# Minibinder variants against an Appr-1-p processing domain protein

The target is an Appr-1-p processing domain protein from Actinomycetes, possibly a single domain of it.

Target sequence: MPTTHTTGDLLTLGLPALAHGCNCRGSMAGGIARQVRERWPALVREYERRCLAGEFRLGDVMPWETPEGVVVYNLATQVERGADARLEAIDATVRAALADAAARGIDRLGVPHLGSGIGGLRWPDVWKLLEDAGAGSPVELVVVGRVHRDRG

Starting 78-residue minibinder: VKPFDFKLWQKLLDQLTDDQLDELAEILEEIIVHGEAGYEKNYQDFKDLFMKNLGMKEKDIKEVFESLFYNFLGPPDQ

Co-folded model of the target and the binder:
Amino acid sequence: MPTTHTTGDLLTLGLPALAHGCNCRGSMAGGIARQVRERWPALVREYERRCLAGEFRLGDVMPWETPEGVVVYNLATQVERGADARLEAIDATVRAALADAAARGIDRLGVPHLGSGIGGLRWPDVWKLLEDAGAGSPVELVVVGRVHRDRG
Amino acid sequence: VKPFDFKLWQKLLDQLTDDQLDELAEILEEIIVHGEAGYEKNYQDFKDLFMKNLGMKEKDIKEVFESLFYNFLGPPDQ
């Protein structure tokens, strides 16, 4: 599927699945990770448990079925907090999330600008990975920019 | 424009609260989405965040912002 880009709020666009980047230290702060923390506290508790137990490592994916029926993919894209995002981890985790979504019959997966900004990666590099991953999947990757000129 | 200093960036991030990191993440998202069209507004928001919360001098903030904008984030345009 062609990877598409839109604007909106990733958590409220009515998408059947969404993914976001996580560290392996058990901290969800800033941007989309904070919104996930506020909306699904049980998700955060399991993520924290796995991190402390050494069960969530770079390249891992933790799928979470929310009460609303949305599947949240927690992607281990970096080890440390902050500017530690890894292109190879984004590539591996997004491909794994797409495969899991396809197996569940999900047709679209929303992602933010993974690894860019706080995470430290150049967006054009991440976009290329997302285009390539989406091209090999029946699931449409929908990149969601939170603020955009259409937000008016 | 100086190369982006990842160690300095991480040190700055470590000094922000969770709420301040959320505010920063929104500014960085707008940089990625708007590129040069939003440069001045995004610079002012970035400067205000770091000046208000960390007491950084404008010169130092400008250097960080410029390196981030041009060398690291680039426009997301396709």

The site consists largely of glycine-containing target loops, A29–G31, R81–A83 and S116–R122, together with H113, W123 and the stretch around R146. All structures and binding outcomes here come from computational prediction rather than measurement. Each candidate is made from, and compared with, the best design so far, called the baseline.

## 1. E to D at position 29

Adding this change to the binder should make binding tighter. Both acids, in helix 2, hydrogen-bond to target H113 and the R146 backbone. The shorter one may draw the binder closer, since binder W9 gains a hydrogen bond to the target G117 backbone. The change is kept.

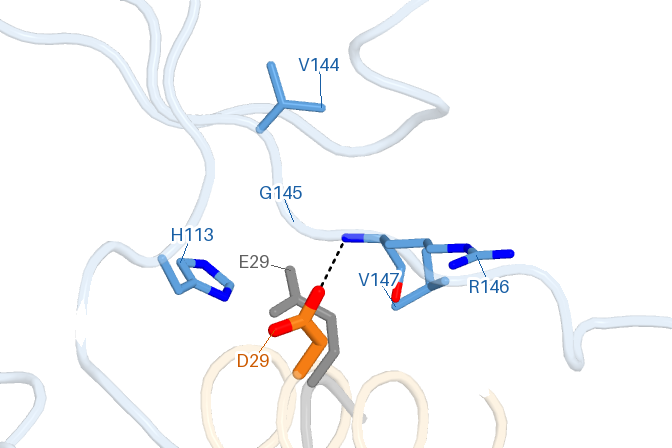
E (gray) to D (orange) at position 29, with target residues including H113 and R146 in blue. In every panel, a dashed line is a polar contact in that particular model; a bond that most other predictions lack is treated as absent in the text.

## 2. L to T at position 28, Y to E at position 70

Following these changes, the complex shows improved predicted binding. In helix 2, T28 still rests on target G117 but gives up I118. In helix 4, E70 grazes target R122, where tyrosine had no lasting contact. Binder W9 and N71 gain hydrogen bonds to the target backbone at I118 and G120, respectively. Both changes are kept, their separate effects unknown.

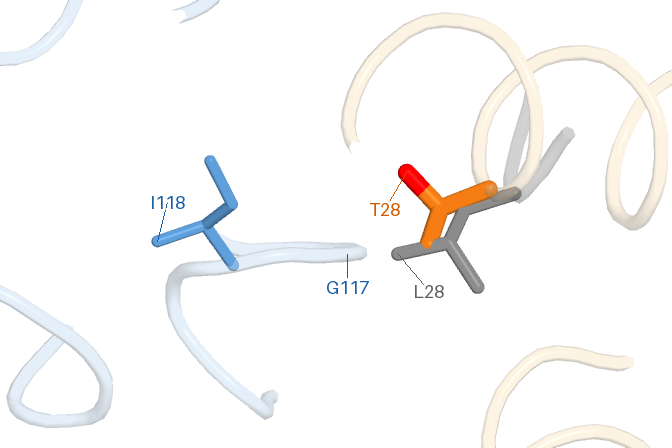
L to T at position 28, beside target G117 and I118.

## 3. Q to Y at position 10

Relative to the baseline, this change is predicted to make a far poorer binder. The helix 1 tyrosine retains a hydrogen bond to the target A83 backbone and extends its packing from G82 to A83 and D84, but binder N71 loses its bond to target G120. The ring may shift how the binder sits. Q10 stays.

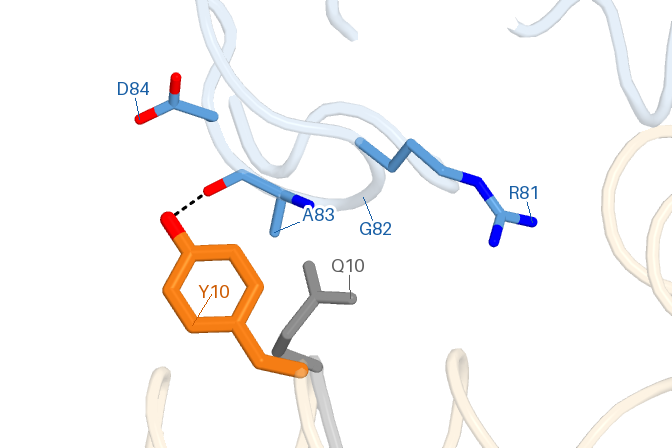
Q to Y at position 10, beside target R81–D84.

## 4. F to L at position 72

Per the model, this change probably boosts affinity. Leucine, in helix 4, stays against target S116, eases off G117 and gains a backbone-to-backbone hydrogen bond with W123. It may fit this loop more comfortably than a ring. L72 joins the baseline.

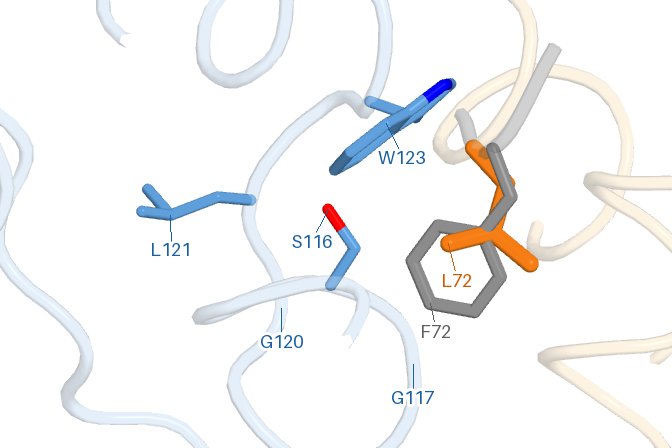
F to L at position 72, near target S116, G117 and W123.

## 5. L to N at position 13, L to Y at position 21

Adding these changes should make binding much weaker. In helix 1, L13 lies against target G82 and I118, whereas N13 only brushes I118. In helix 2, Y21 keeps target I118 and adds G30. Lost hydrophobic cover or added bulk could be responsible, and neither change is kept.

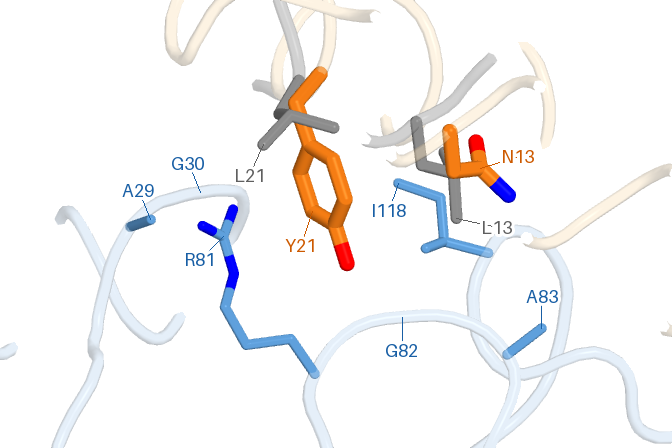
L to N at position 13 and L to Y at position 21, near target G30, G82 and I118.

## 6. Q to R at position 78

Following this change, predicted binding is essentially unchanged. Neither residue holds a contact from the binder's last position, which probably explains the indifference. The baseline stands.

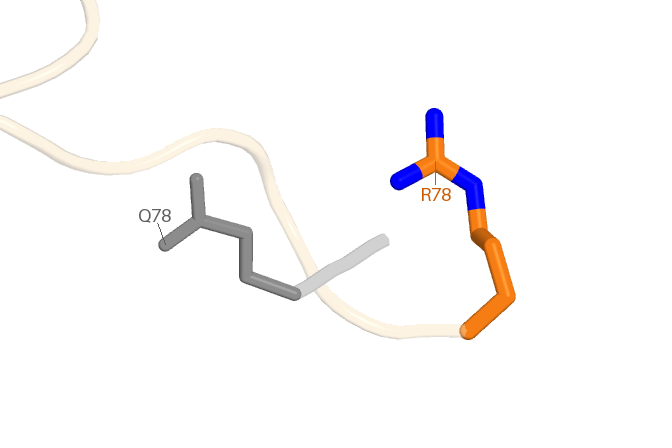
Q to R at position 78, with the old binder overlaid on the new pose and no target residue nearby.

## 7. L to I at position 73, Q to E at position 78

Relative to the baseline, this pair should give a roughly equivalent binder. Position 73 in helix 4 still skims target P124, and position 78 remains free. Binder L72 loses its backbone bond to target W123, perhaps offset by new packing on target G120, R122 and P124. Neither change is kept.

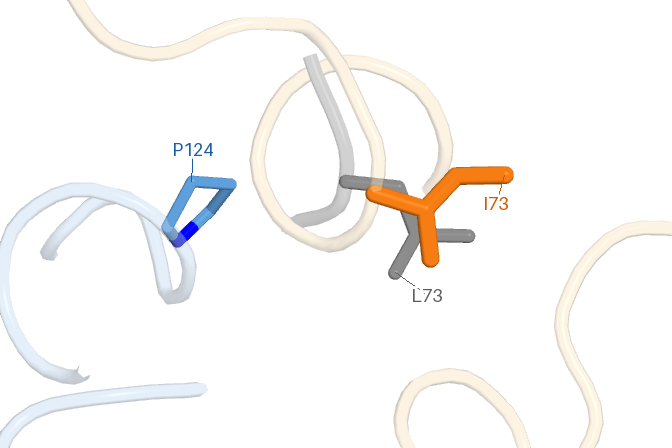
L to I at position 73, beside target P124.

## 8. D to E at position 19, I to L at position 32

Per the model, these helix 2 changes probably lower affinity. E19 keeps the charge but loses the salt bridge to target R34. L32 adds target S116 to its contacts with H113 and W123, while binder W9 and E30 each lose a hydrogen bond to the target backbone. Either change could be the cause, and both are dropped.

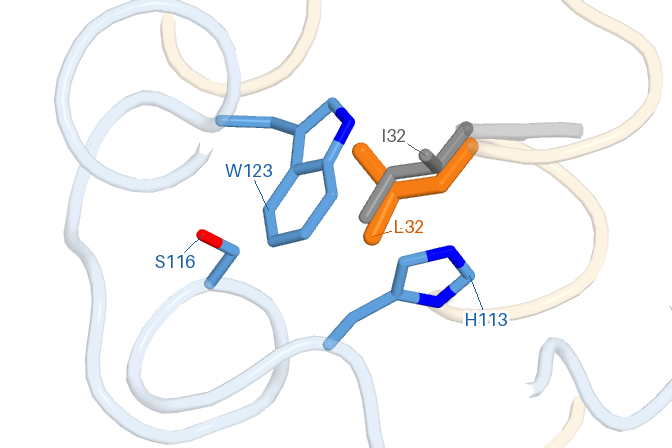
I to L at position 32, near target H113, S116 and W123.

## 9. E to P at position 26

Adding this change should make little difference to binding. Proline rests against target R146, replacing a salt bridge there and a contact with H148. Binder D18, D19 and D22 also lose salt bridges, possibly balanced by new hydrogen bonds from the L13 and L16 backbones to target R81. E26 stays.

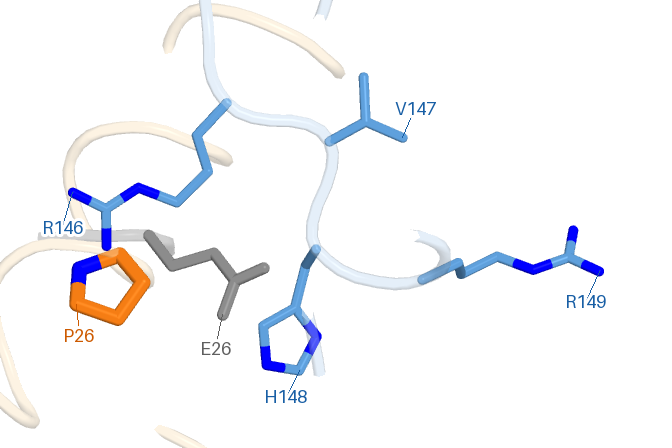
E to P at position 26, beside target R146–R149.

## 10. E to N at position 26

Following this change, modelled binding is about the same. The neutral asparagine hardly reaches target R146, again suggesting that this helix 2 salt bridge is dispensable. The baseline stands.

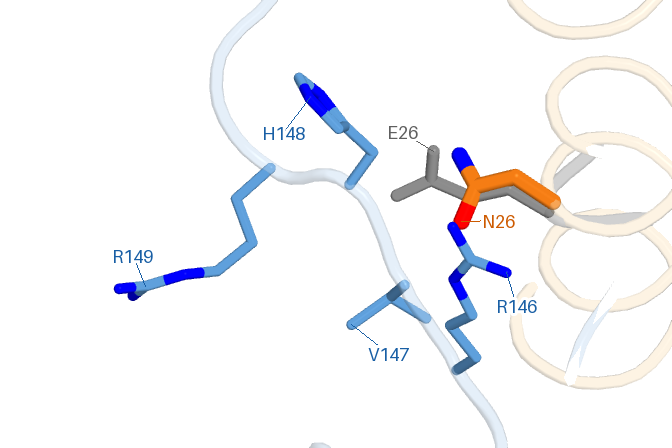
E to N at position 26, beside target R146–R149.

## 11. D to M at position 22, E to A at position 26

Relative to the baseline, this pair is expected to make a poorer binder. Both helix 2 salt bridges to target R146 give way to glancing contacts. The tolerance of position 26 casts suspicion on M22, but candidate 9 loses the same bridges without penalty, so the cause is uncertain. Both changes are dropped.

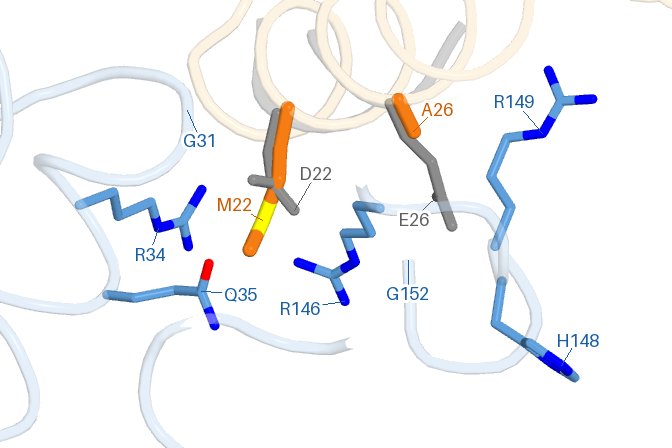
D to M at position 22 and E to A at position 26, near target G31, Q35 and R146.

## 12. Q to L at position 10

Per the model, this change probably lowers affinity sharply. Leucine touches target A83, but its side chain cannot hydrogen-bond to the backbone as glutamine's can. Together with the tyrosine result, this suggests the loop needs a slender, polar partner. Q10 stays.

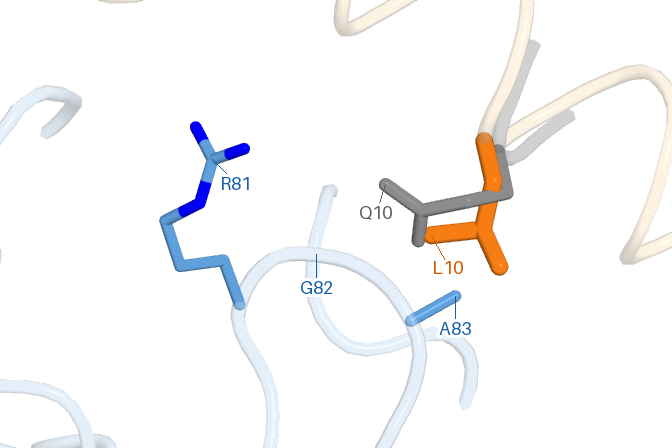
Q to L at position 10, beside target R81–A83.

## 13. D to E at position 29, E to R at position 30

Adding these changes should make binding weaker. E29 retains the bonds to target H113 and R146, but reverses candidate 1, and binder W9 loses its bond to target G117. R30 gives up packing on target V147 and a hydrogen bond to the H148 backbone, and brings positive charge to an arginine-rich stretch. Both may contribute, and neither is kept.

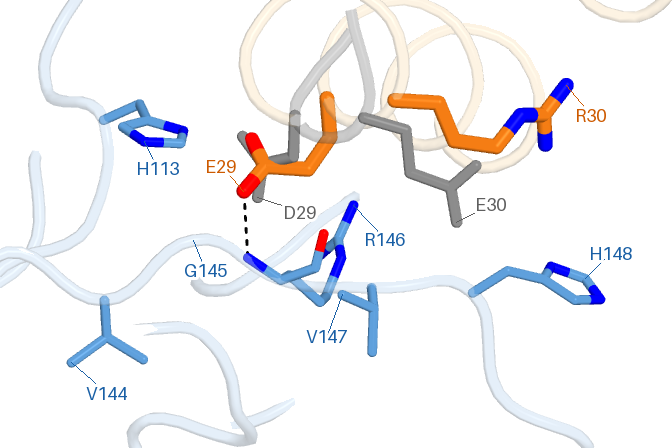
D to E at position 29 and E to R at position 30, near target H113 and R146–H148.

## 14. A to L at position 25

Following this change, predicted binding holds about level. Alanine, in helix 2, only grazes target G31 and I118, while leucine settles against G30, G117 and I118. Losing the bond from binder W9 to target G117 may cancel the benefit. A25 stays.

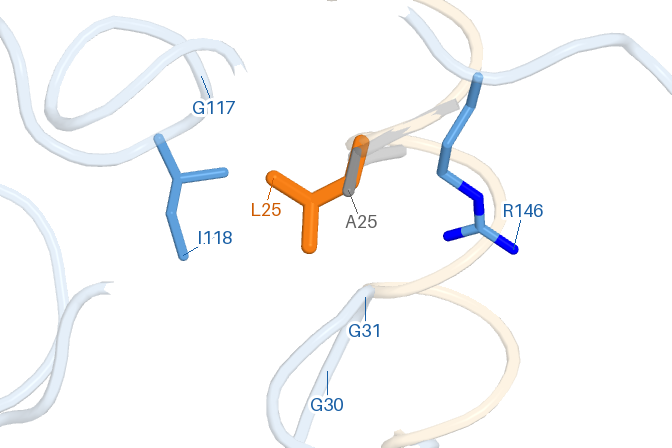
A to L at position 25, near target G30, G117 and I118.

## 15. D to L at position 29

Relative to the baseline, this change is predicted to make a far poorer binder. The complex cannot be modelled reliably, so its contacts are unknown. A likely cause is that leucine cannot replace aspartate's hydrogen bonds to target H113 and the R146 backbone. D29 stays.

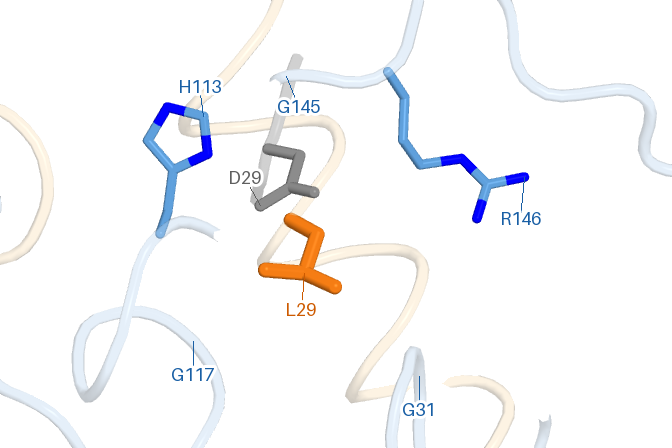
D to L at position 29, with target H113 and R146.

## 16. V to S at position 33

Per the model, this change probably lowers affinity. Valine, in helix 2, leans on T7 in a target strand, whereas serine merely brushes H113 and G145. Binder W9 and E30 also lose contacts, so nonpolar bulk here may steady the wider interface. V33 stays.

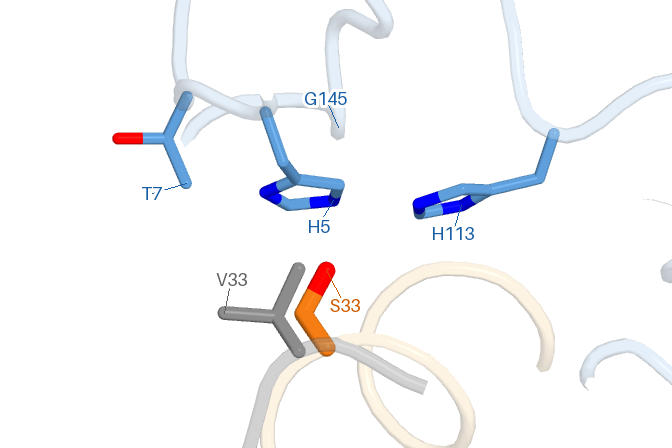
V to S at position 33, near target T7, H113 and G145.

## 17. F to P at position 6, D to S at position 77

Adding these changes should make binding much tighter. P6, in helix 1, only skims target A83, and binder F4 takes over the packing on target G120. In the tail, S77 hydrogen-bonds to target D125 through both backbone and side chain, where aspartate had no stable contact and may have been repelled. Binder E70 gains a salt bridge to target R122, although L72 loses its backbone bond to target W123. Both changes are kept, and the gain cannot be assigned to either alone.

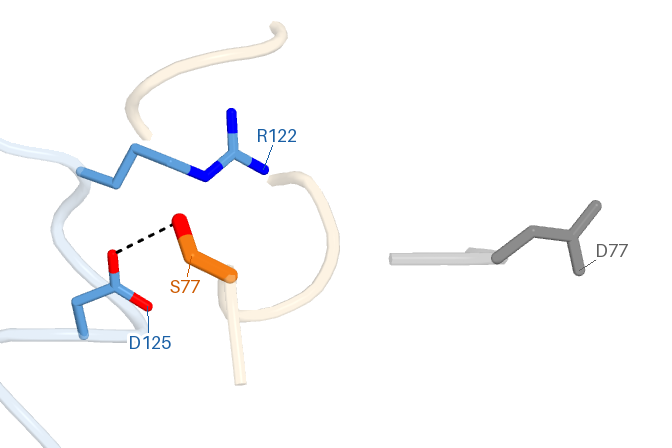
D to S at position 77, near target R122 and D125, with the old binder overlaid on the new pose.

## 18. L to T at position 73

Following this change, the complex shows improved predicted binding. Leucine lightly touches target P124 and threonine has no consistent partner, so the contacts do not explain the gain. T73 joins the baseline.

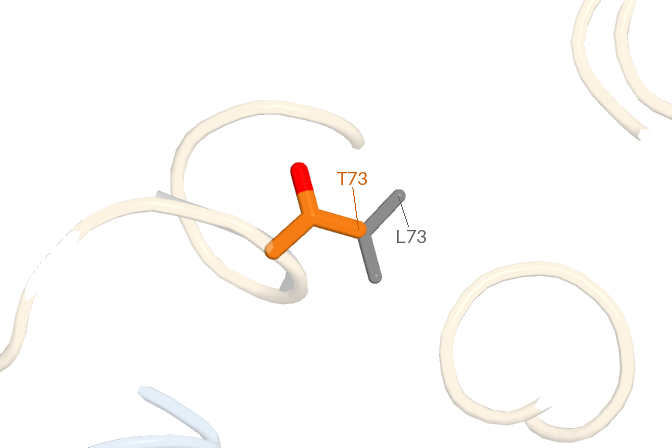
L to T at position 73, with no target residue nearby.

## 19. L to V at position 72

Relative to the baseline, this change should make a far poorer binder. Leucine lightly touches target S116, G117, L121, W123 and P124, while valine reaches only W123 and P124. Binder E70 loses its salt bridge, and N71 its hydrogen bonds to target G120 and L121. The shorter, β-branched side chain may unseat helix 4. L72 stays.

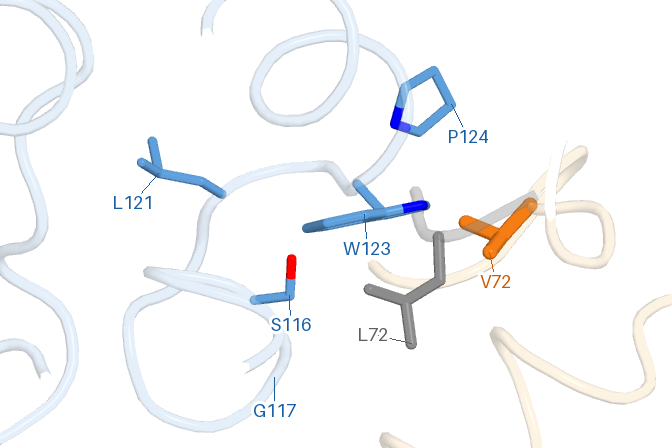
L to V at position 72, near target S116, W123 and P124.

## What the target wants from a binder

The best design overall is candidate 18, which differs from the start in carrying P6, T28, D29, E70, L72, T73 and S77.

Final sequence: VKPFDPKLWQKLLDQLTDDQLDELAEITDEIIVHGEAGYEKNYQDFKDLFMKNLGMKEKDIKEVFESLFENLTGPPSQ

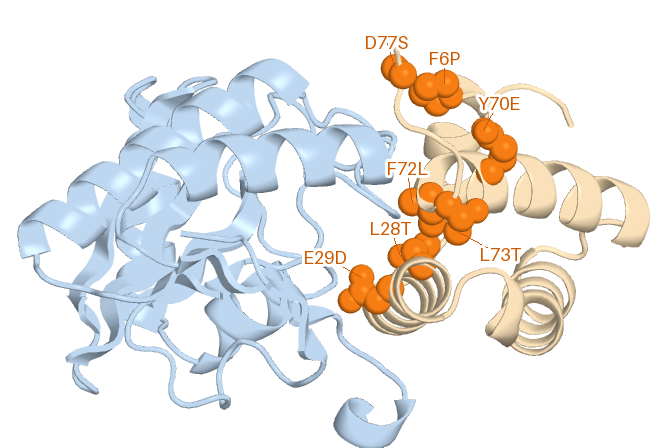
The final complex, with the target pale blue, the binder pale orange and side chains that differ from the start as orange spheres.

The predictions favor well-sized hydrogen-bonding partners for the target's loops: binder Q10 for the A83 backbone, D29 for H113 and the R146 backbone, and W9 and N71 for the backbone between G117 and W123. They also favor nonpolar support from binder L13 and L21 over target I118, I32 against target W123, V33 against target T7, and leucine at position 72.

In the preferred design, binder acids D18, D19 and E70 pair with target arginines, while neutral S77 meets target D125. Binder positions 26 and 78 appear tolerant, and threonine is favored at 73 for unclear reasons.

The predictions argue against tyrosine or leucine at binder position 10, a longer or nonpolar side chain at 29, serine at 33 and valine at 72. Extra packing alone does not reliably improve predicted binding, particularly when it costs a hydrogen bond to the target backbone.